# Reading a minibinder interface on a HicA family toxin

A leucine near the end of a helix, followed by a pair of glycines, is the landmark of this binding site. It belongs to the target, an addiction module toxin of the HicA family from Massilia, shown here as what may be one domain of the protein. The binder is a helical miniprotein of 79 residues. All structures and outcomes below are model predictions, and none comes from an experiment.

Target sequence: MPRRRVDVEKGLLKKGFRRREGDHHYYNYFNTQGKKTAVFTKTSHSHTEISASVISLMAKQCKLSRQTFDMLVDCPLSQQEYETLLILGGHVSPVTPGE

Starting binder sequence: QEEEEELWRRFERGDSSFTSEEEREFQEIMQLMMDDIVSLIMRLKKQGKDPFTNPEFRRRVQRIMRLREEYERFAARNS

Co-folded model of the target and the binder:
């Protein structure tokens, strides 16, 4: 099911992603301590909707199933919960407490 | 559009390949465990509970972390 690009982008911005401009709009995940991670995804400059197949690719880049990606974008999944999933998957380092 | 989708497909295909059936099995196990813990998170939130203070959630997090560590040690020995 396709989704509006601005809705997906707005959801990501609420969950620790920060936009960077290039040949696409790039969204890099910054962890709960504000540090840049290697996790990123992107959207096109020109389309108002994102096709279902492209959303599935974005989900994969965010290290999630499509269903969980929709939960991230639509708010049930918090940034802290998302970061836990990334840590469990080995995609980001655990936050170092007390440093 | 068609160019954007093709570029995304090329990016996906450029991932480093797994050289063994163990890596495929690991990915399948991790996917099941990720789906399971997401389900737990959503159930707890529907009940108004904080997952991070929940003992079952904490035990599952620890189990997944240990499993990943075990597979990483195994992969390092067999690479």

The landmark is target Leu88, against which the binder's second and third helices rest. The second helix extends toward target Pro76 and Glu81, while the first lies near target Leu57 and Lys60. Mutations always refer to the binder, and each variant is built on and compared with the best design so far.

## 1. Trp8Ile and Arg68Met

Trp8, in the first helix, lies against target Lys42, Leu57 and Gln61. Arg68, in the third, hydrogen-bonds to the backbone of target Leu88 and Gly89 and rests on Gly89 and Gly90.

The pair is predicted to impair binding. The pose shifts, Ile8 finds no steady partner, and Met68 only grazes the target. Isoleucine lacks the broad ring of tryptophan, and methionine cannot donate side-chain hydrogen bonds, so either loss could be responsible.

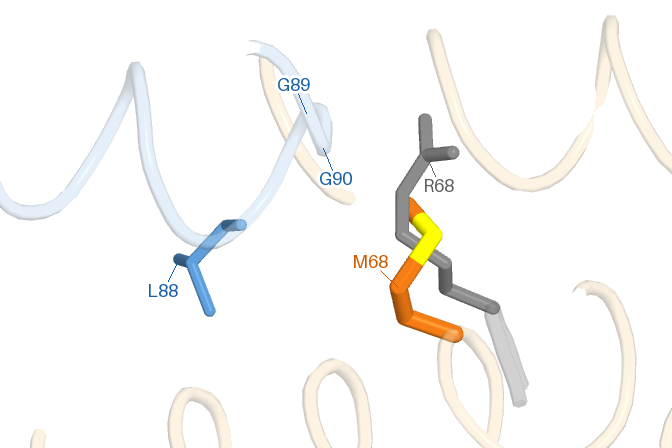
Arg68Met beside target Leu88, Gly89 and Gly90, with the old side chain in gray, the new one in orange and target residues in blue. The close-ups each come from a single predicted structure, whose polar contacts are dashed; some don't hold up in repeat predictions, and the text doesn't count them.

## 2. Arg9Ile and Glu12Asn

Both positions are in the first helix. Arg9 has no steady target contact, while Glu12 forms a salt bridge with target Lys60.

Computed binding stays about the same, and the starting design is kept. Neither new residue engages the target, the pose shifts, and binder Trp8 leaves target Leu57. The salt bridge seems dispensable, perhaps because water competes well for exposed charges.

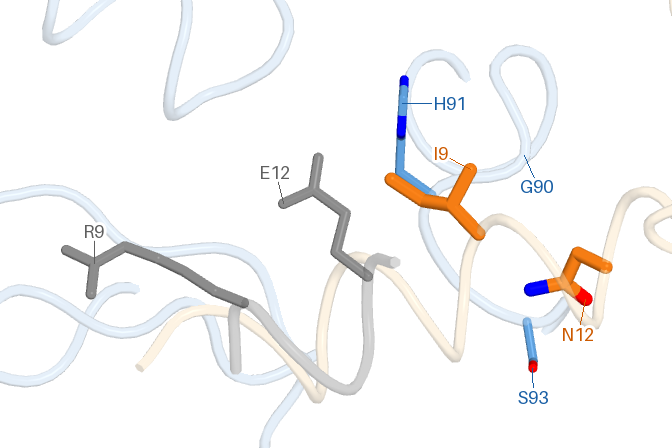
Glu12Asn and Arg9Ile with target Gly90, His91 and Ser93, the old binder superimposed on the new pose.

## 3. Gln1Ser and Lys49Ile

Gln1, at the binder's tip, brushes target His47. Lys49 sits in a loop without a steady partner.

These mutations are predicted to be tolerated, with no gain, and are not kept. Neither Ser1 nor Ile49 holds on to the target, which suggests that both positions matter little to the interface.

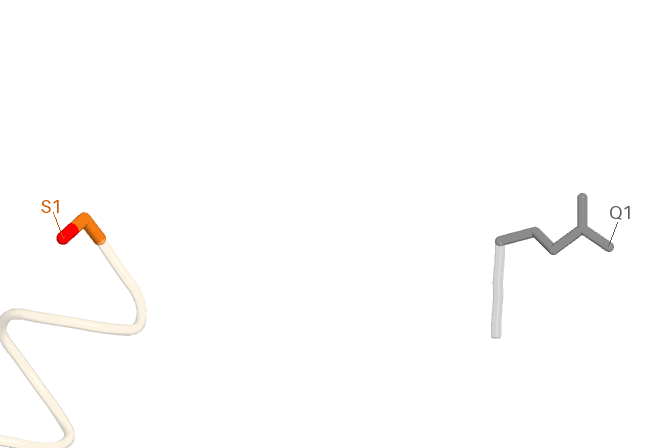
Gln1Ser, with the old binder superimposed on the new pose and no target residue near enough to show.

## 4. Phe11Tyr and Asp35Glu

Phe11, in the first helix, makes no lasting target contact. Asp35, in the second, only skims target Ser65.

Computed binding goes up, and both mutations are carried forward. Tyr11 settles against target Leu57, Lys60 and Gln61, while Glu35 has no steady partner. Tyrosine plausibly suits this mixed patch, with a ring for the leucine and the lysine's carbon chain and a hydroxyl compatible with polar surroundings. The contacts point to Tyr11, but the two mutations are not tested apart.

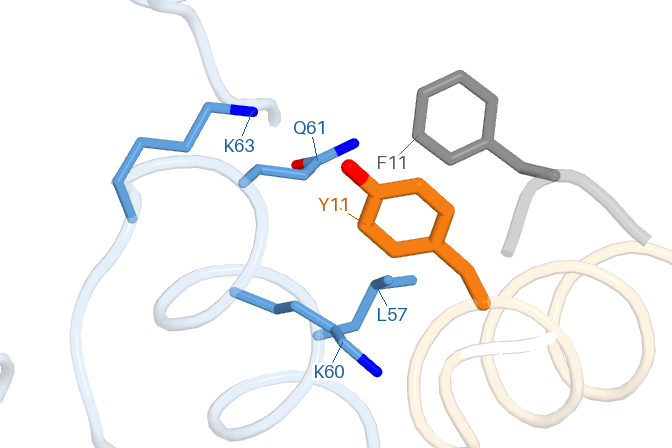
Phe11Tyr with target Leu57, Lys60, Gln61 and Lys63, the old binder superimposed on the new pose.

## 5. Arg13Lys and Ile37Arg

Arg13, in the first helix, does not engage the target. Ile37, in the second, lightly touches target Leu85 and Leu88.

This variant is predicted to be severely damaging, and no reliable pose emerges. Arg13Lys is conservative, so suspicion falls on Ile37Arg, which brings a long, charged side chain to a nonpolar patch. Without a trustworthy structure, that remains an inference.

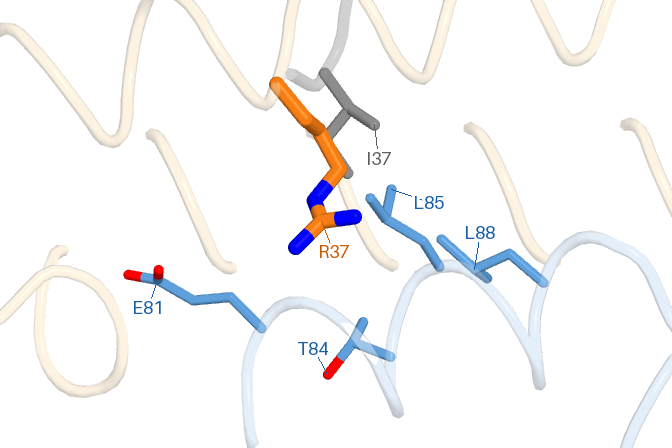
Ile37Arg near target Glu81, Thr84, Leu85 and Leu88.

## 6. Glu4Asp and Arg68Gln

Glu4, in the first helix, barely reaches target His24. Arg68 donates hydrogen bonds to the backbone of target Leu88 and Gly89.

The variant underperforms in silico. Asp4 has no steady contact, and Gln68 merely grazes the target. Binder Tyr11 also loses target Lys60, and binder Met65 loses target Ile87. Backbone carbonyls left free at the end of a helix are good partners for arginine, and the shorter, neutral glutamine probably serves them less well.

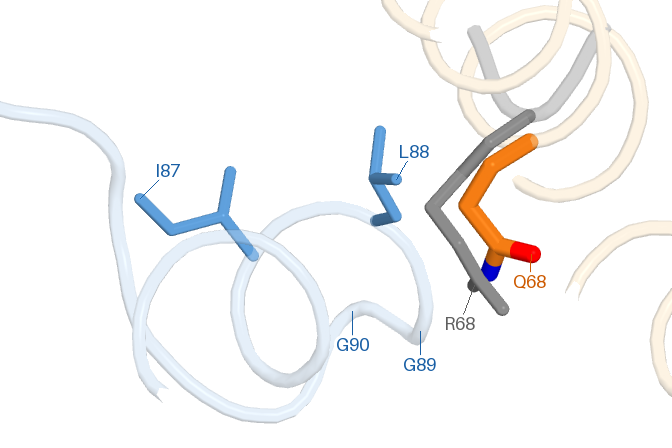
Arg68Gln beside target Ile87, Leu88, Gly89 and Gly90.

## 7. Tyr11Trp and Val61Asp

Tyr11 rests on target Leu57, Lys60 and Gln61. Val61, in the third helix, sits against target Leu88.

Computed binding drops sharply. Trp11 makes no steady contact, whereas Asp61 still lies on Leu88. Binder Phe52 gains target Thr84, and binder Met65 loses target Ile87. Covering a carboxylate with a leucine strips away water without supplying a polar partner, so a retained contact can be costly. The larger ring at position 11 may also fit poorly.

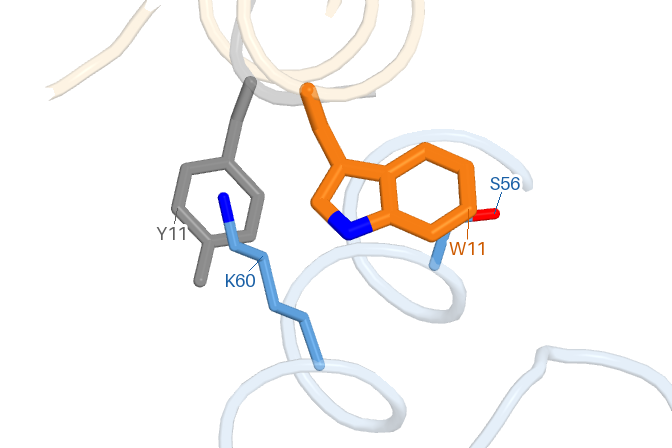
Tyr11Trp with target Ser56 and Lys60, the old binder superimposed on the new pose.

## 8. Ile37Tyr and Phe52Asn

Ile37 borders target Leu85 and Leu88. Phe52, in the loop between the second and third helices, leans on target Gln80 and Glu81.

Together the mutations are predicted to impair binding greatly, and the complex cannot be modelled with confidence. Asparagine gives up the ring at position 52, and tyrosine may crowd position 37. Both replacements of Ile37 so far accompany a lost pose, hinting at a need for a compact nonpolar residue, although neither is made alone.

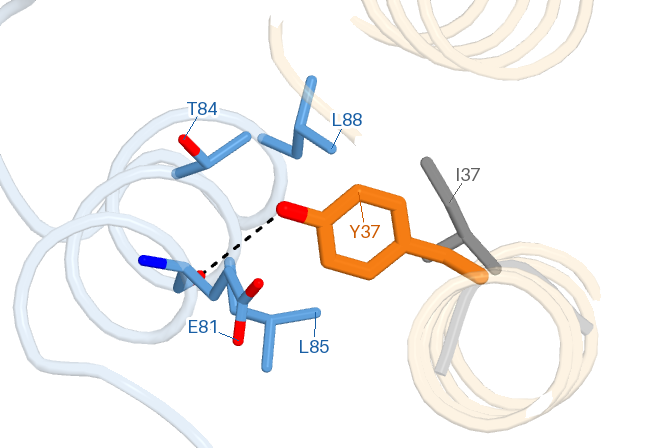
Ile37Tyr near target Glu81, Thr84, Leu85 and Leu88.

## 9. Phe52Tyr and Ile64Ala

Phe52 lies across target Gln80 and Glu81, and Ile64, in the third helix, contacts target Leu88.

The combination is predicted to be advantageous and becomes the best design so far. Tyr52 keeps the ring's packing and adds hydrogen bonds to target Thr84 and the backbone of Gln80 and Glu81. Ala64 still touches Leu88. Nearby, binder Ile41 gains target Leu77, binder Arg68 packs against target Leu88, and binder Val61 moves from Leu88 to Thr84.

The hydroxyl probably anchors the loop, and the small alanine may let the helices settle closer. Their separate contributions are unknown.

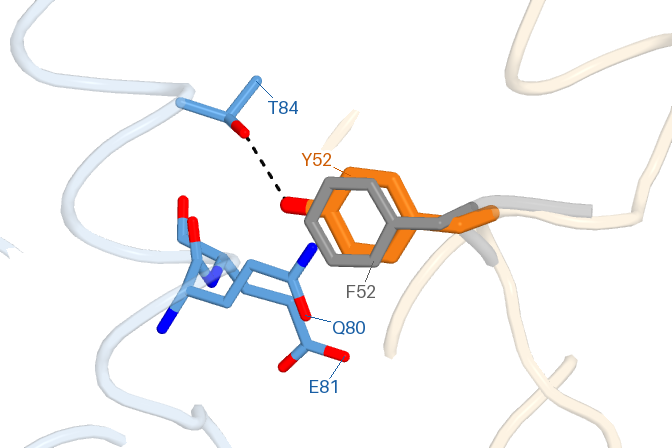
Phe52Tyr with target Gln80, Glu81 and Thr84.

## 10. Met30Phe and Arg68Gln

Met30, in the second helix, contacts target Leu88. Arg68 now both packs on and hydrogen-bonds to the end of that target helix.

Computed binding goes down. Phe30 and Gln68 make only glancing contact. Binder Val61 returns from target Thr84 to Leu88, while binder Ile41 and Met65 lose target Leu77 and Ile87, respectively. The missing hydrogen bonds are a likely cause, and a rigid ring may also follow the leucine's surface less well than flexible methionine.

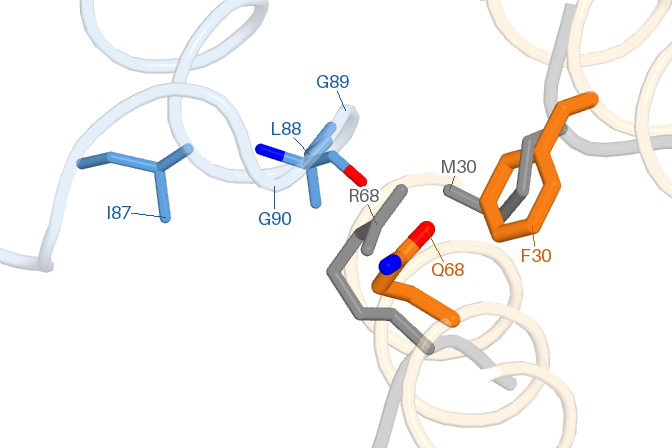
Arg68Gln and Met30Phe around target Ile87, Leu88, Gly89 and Gly90.

## 11. Met30Phe and Glu70Val

Met30 rests against target Leu88, while Glu70, in the third helix, has no steady target partner.

This variant underperforms by a wide margin in silico. Phe30 hardly reaches Leu88, and Val70 stays off the target. Binder Val61 regains Leu88, but binder Trp8 and Tyr11 lose target Leu57 and Lys60, respectively. These contacts do not readily explain so large a drop. Valine favors helices less than glutamate does, so the binder's own fold may contribute.

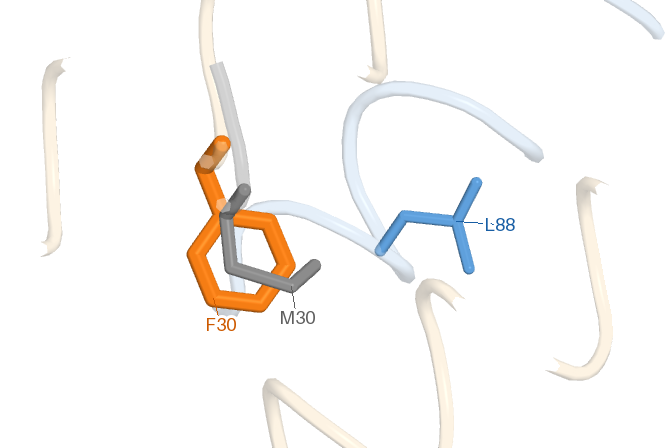
Met30Phe next to target Leu88.

## 12. Ile29Leu and Arg68Gln

Ile29, in the second helix, makes no steady target contact. Arg68 spans target Leu88, Gly89 and Gly90.

The predicted effect is damaging. Leu29 remains unengaged, and Gln68 packs only on Gly90, without the backbone hydrogen bonds. Binder Tyr11, Met34 and Ile41 lose target Lys60, Leu88 and Leu77, respectively. With such a mild companion mutation, the loss of arginine is the likelier cause.

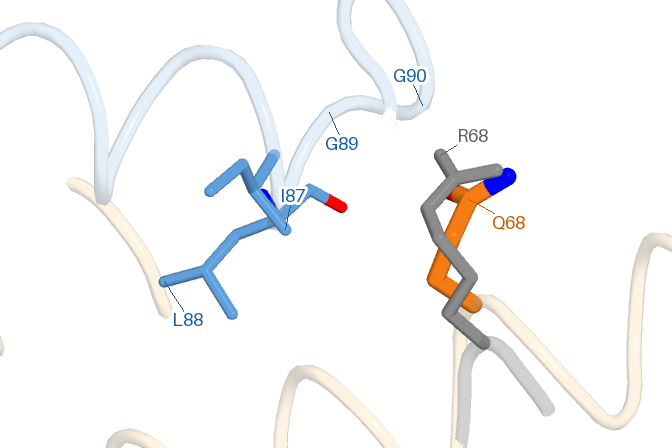
Arg68Gln alongside target Ile87, Leu88, Gly89 and Gly90.

## 13. Asp15Gly and Ser16Pro

These neighbors sit in the loop after the first helix, and neither has a steady target contact.

Computed binding is essentially unchanged, and the mutations are not kept. Gly15 and Pro16 also stay clear of the target. Glycine and proline often disrupt helices, but a loop outside the interface can plausibly accommodate them.

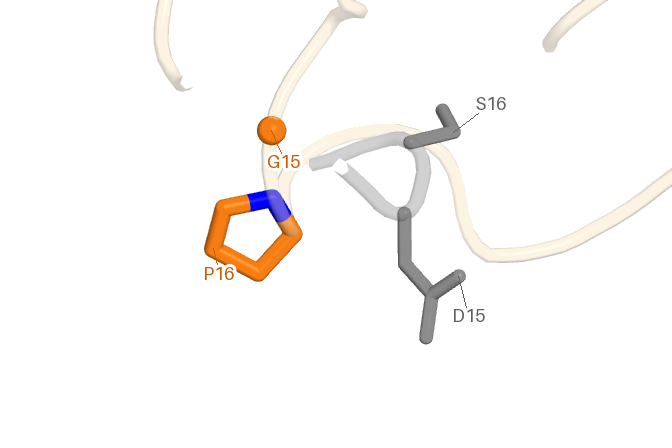
Asp15Gly and Ser16Pro, with the old binder superimposed on the new pose and no target residue within drawing range.

## 14. Met30Phe and Lys46Ala

Met30 touches target Leu88. Lys46, farther along the second helix, has no lasting partner on the target.

The pair is predicted to impair binding. This time Phe30 does pack, against Leu88 and Gly89, while Ala46 makes no steady contact. Binder Val61 trades target Thr84 for Leu88, and binder Met65 loses target Ile87. Val61 gains Leu88 in all the Phe30 variants so far, suggesting that the ring alters how the third helix sits, whether or not it packs well itself.

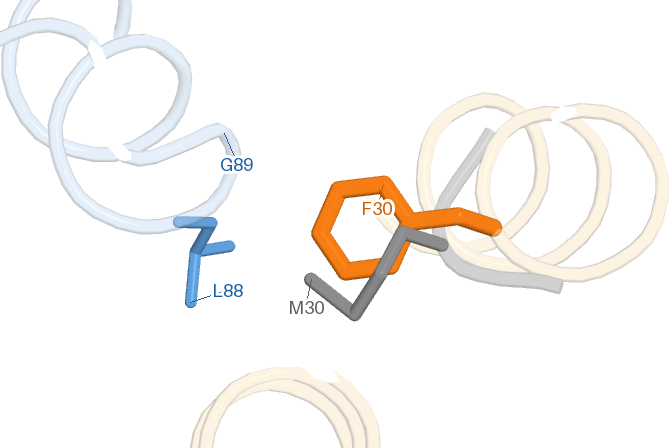
Met30Phe with target Leu88 and Gly89.

## 15. Ala64Val and Arg68Gln

Ala64 meets target Leu88, and Arg68, a helical turn away, bonds to the target backbone at Leu88 and Gly89.

Binding goes down in the model. Val64 keeps the leucine contact, but Gln68 only brushes the target. Binder Tyr52 loses its hydrogen bond to target Glu81, binder Ile41 leaves target Leu77, and binder Val61 slips from target Thr84 to Leu88. Added bulk at position 64 may partly undo the earlier settling, but Arg68Gln accompanies a decline with each of its partners, so valine need not be at fault.

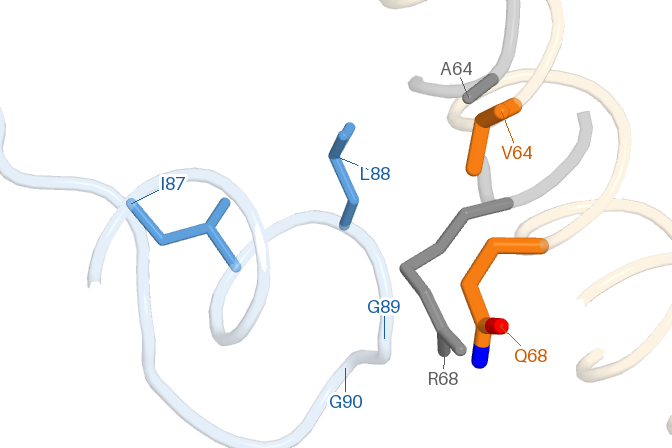
Arg68Gln and Ala64Val around target Ile87, Leu88, Gly89 and Gly90.

## 16. Val38Tyr and Ile41Thr

Both residues lie on the contact face of the second helix. Val38 meets target Thr68 and Leu85, and Ile41 meets target Leu77 and Glu81.

Computed binding falls steeply, and no dependable pose is found. Tyrosine may be too large for the space valine fills, while threonine offers less nonpolar surface than isoleucine. Either could disturb the middle of the interface.

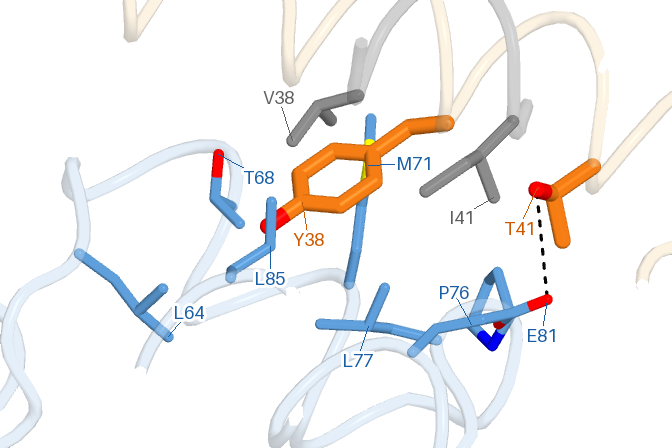
Val38Tyr and Ile41Thr amid target Leu64, Thr68, Met71, Pro76, Leu77, Glu81 and Leu85.

## 17. Glu5His and Met34Glu

Glu5, in the first helix, has no steady target contact. Met34, in the second, covers target Leu85, Leu88 and Gly89.

The mutations are predicted to be highly damaging. His5 stays unengaged. Glu34 hydrogen-bonds to target Thr68 and keeps Leu85, but no longer covers Leu88 or Gly89. Binder Val38 loses target Thr68, and binder Ile41 loses target Leu77. The new hydrogen bond probably cannot repay the lost packing and the cost of placing a charge among leucines.

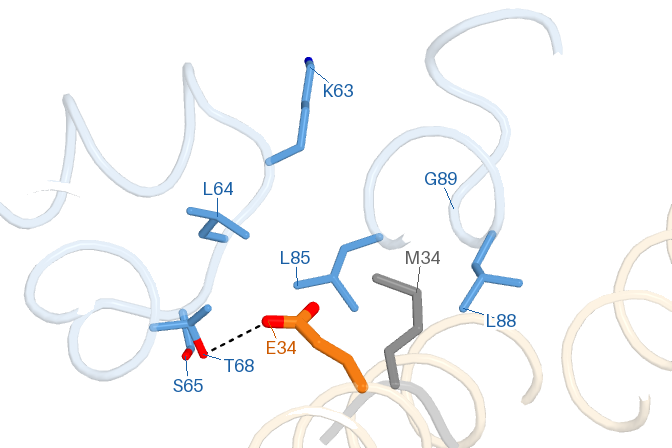
Met34Glu among target Lys63, Leu64, Ser65, Thr68, Leu85, Leu88 and Gly89.

## What this target wants from a binder

The best design overall is variant 9, carrying Phe11Tyr, Asp35Glu, Phe52Tyr and Ile64Ala. It outperforms the starting design in silico, and its interface is predicted with confidence.

Final binder sequence: QEEEEELWRRYERGDSSFTSEEEREFQEIMQLMMEDIVSLIMRLKKQGKDPYTNPEFRRRVQRAMRLREEYERFAARNS

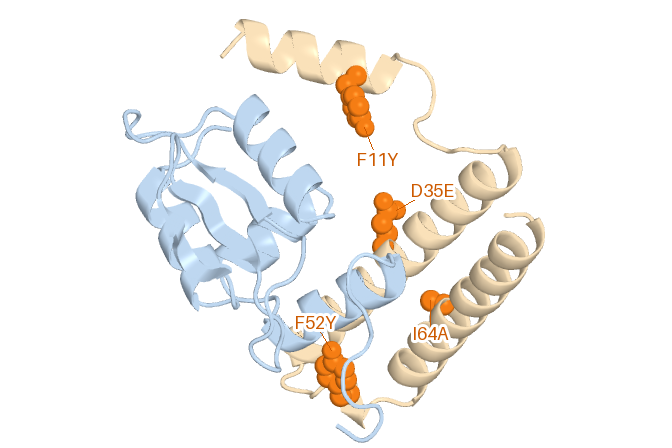
The final complex, with the target in pale blue, the binder in pale orange and side chains that differ from the start as orange spheres.

The predictions favor nonpolar cover for target Leu85 and Leu88, supplied by binder Met30, Met34, Val38, Ala64 and Met65, with Ile37 and Val61 alongside. Binder Ile41 and Met42 extend this surface to target Leu77. Binder Lys45 bonds to the backbone of target Pro76 and forms a salt bridge with Glu81, although neither it nor Met42 or Met65 is tested by mutation.

Around this core, the predictions favor side chains that both pack and hydrogen-bond: arginine at binder position 68 for the backbone of target Leu88 and Gly89, and tyrosine at position 52 for target Gln80, Glu81 and Thr84. In the first helix they favor Trp8 and Tyr11 against the patch around target Leu57 and Lys60.

Since every mutation comes with a partner, the warnings are inferences. The predictions argue against charges at binder positions 34, 37 and 61, aromatic rings at 30, 37 and 38, smaller polar residues at 41 and 52, tryptophan at 11, and giving up Arg68. The binder's tip, the loop at positions 15 and 16, and the Glu12 salt bridge appear more forgiving.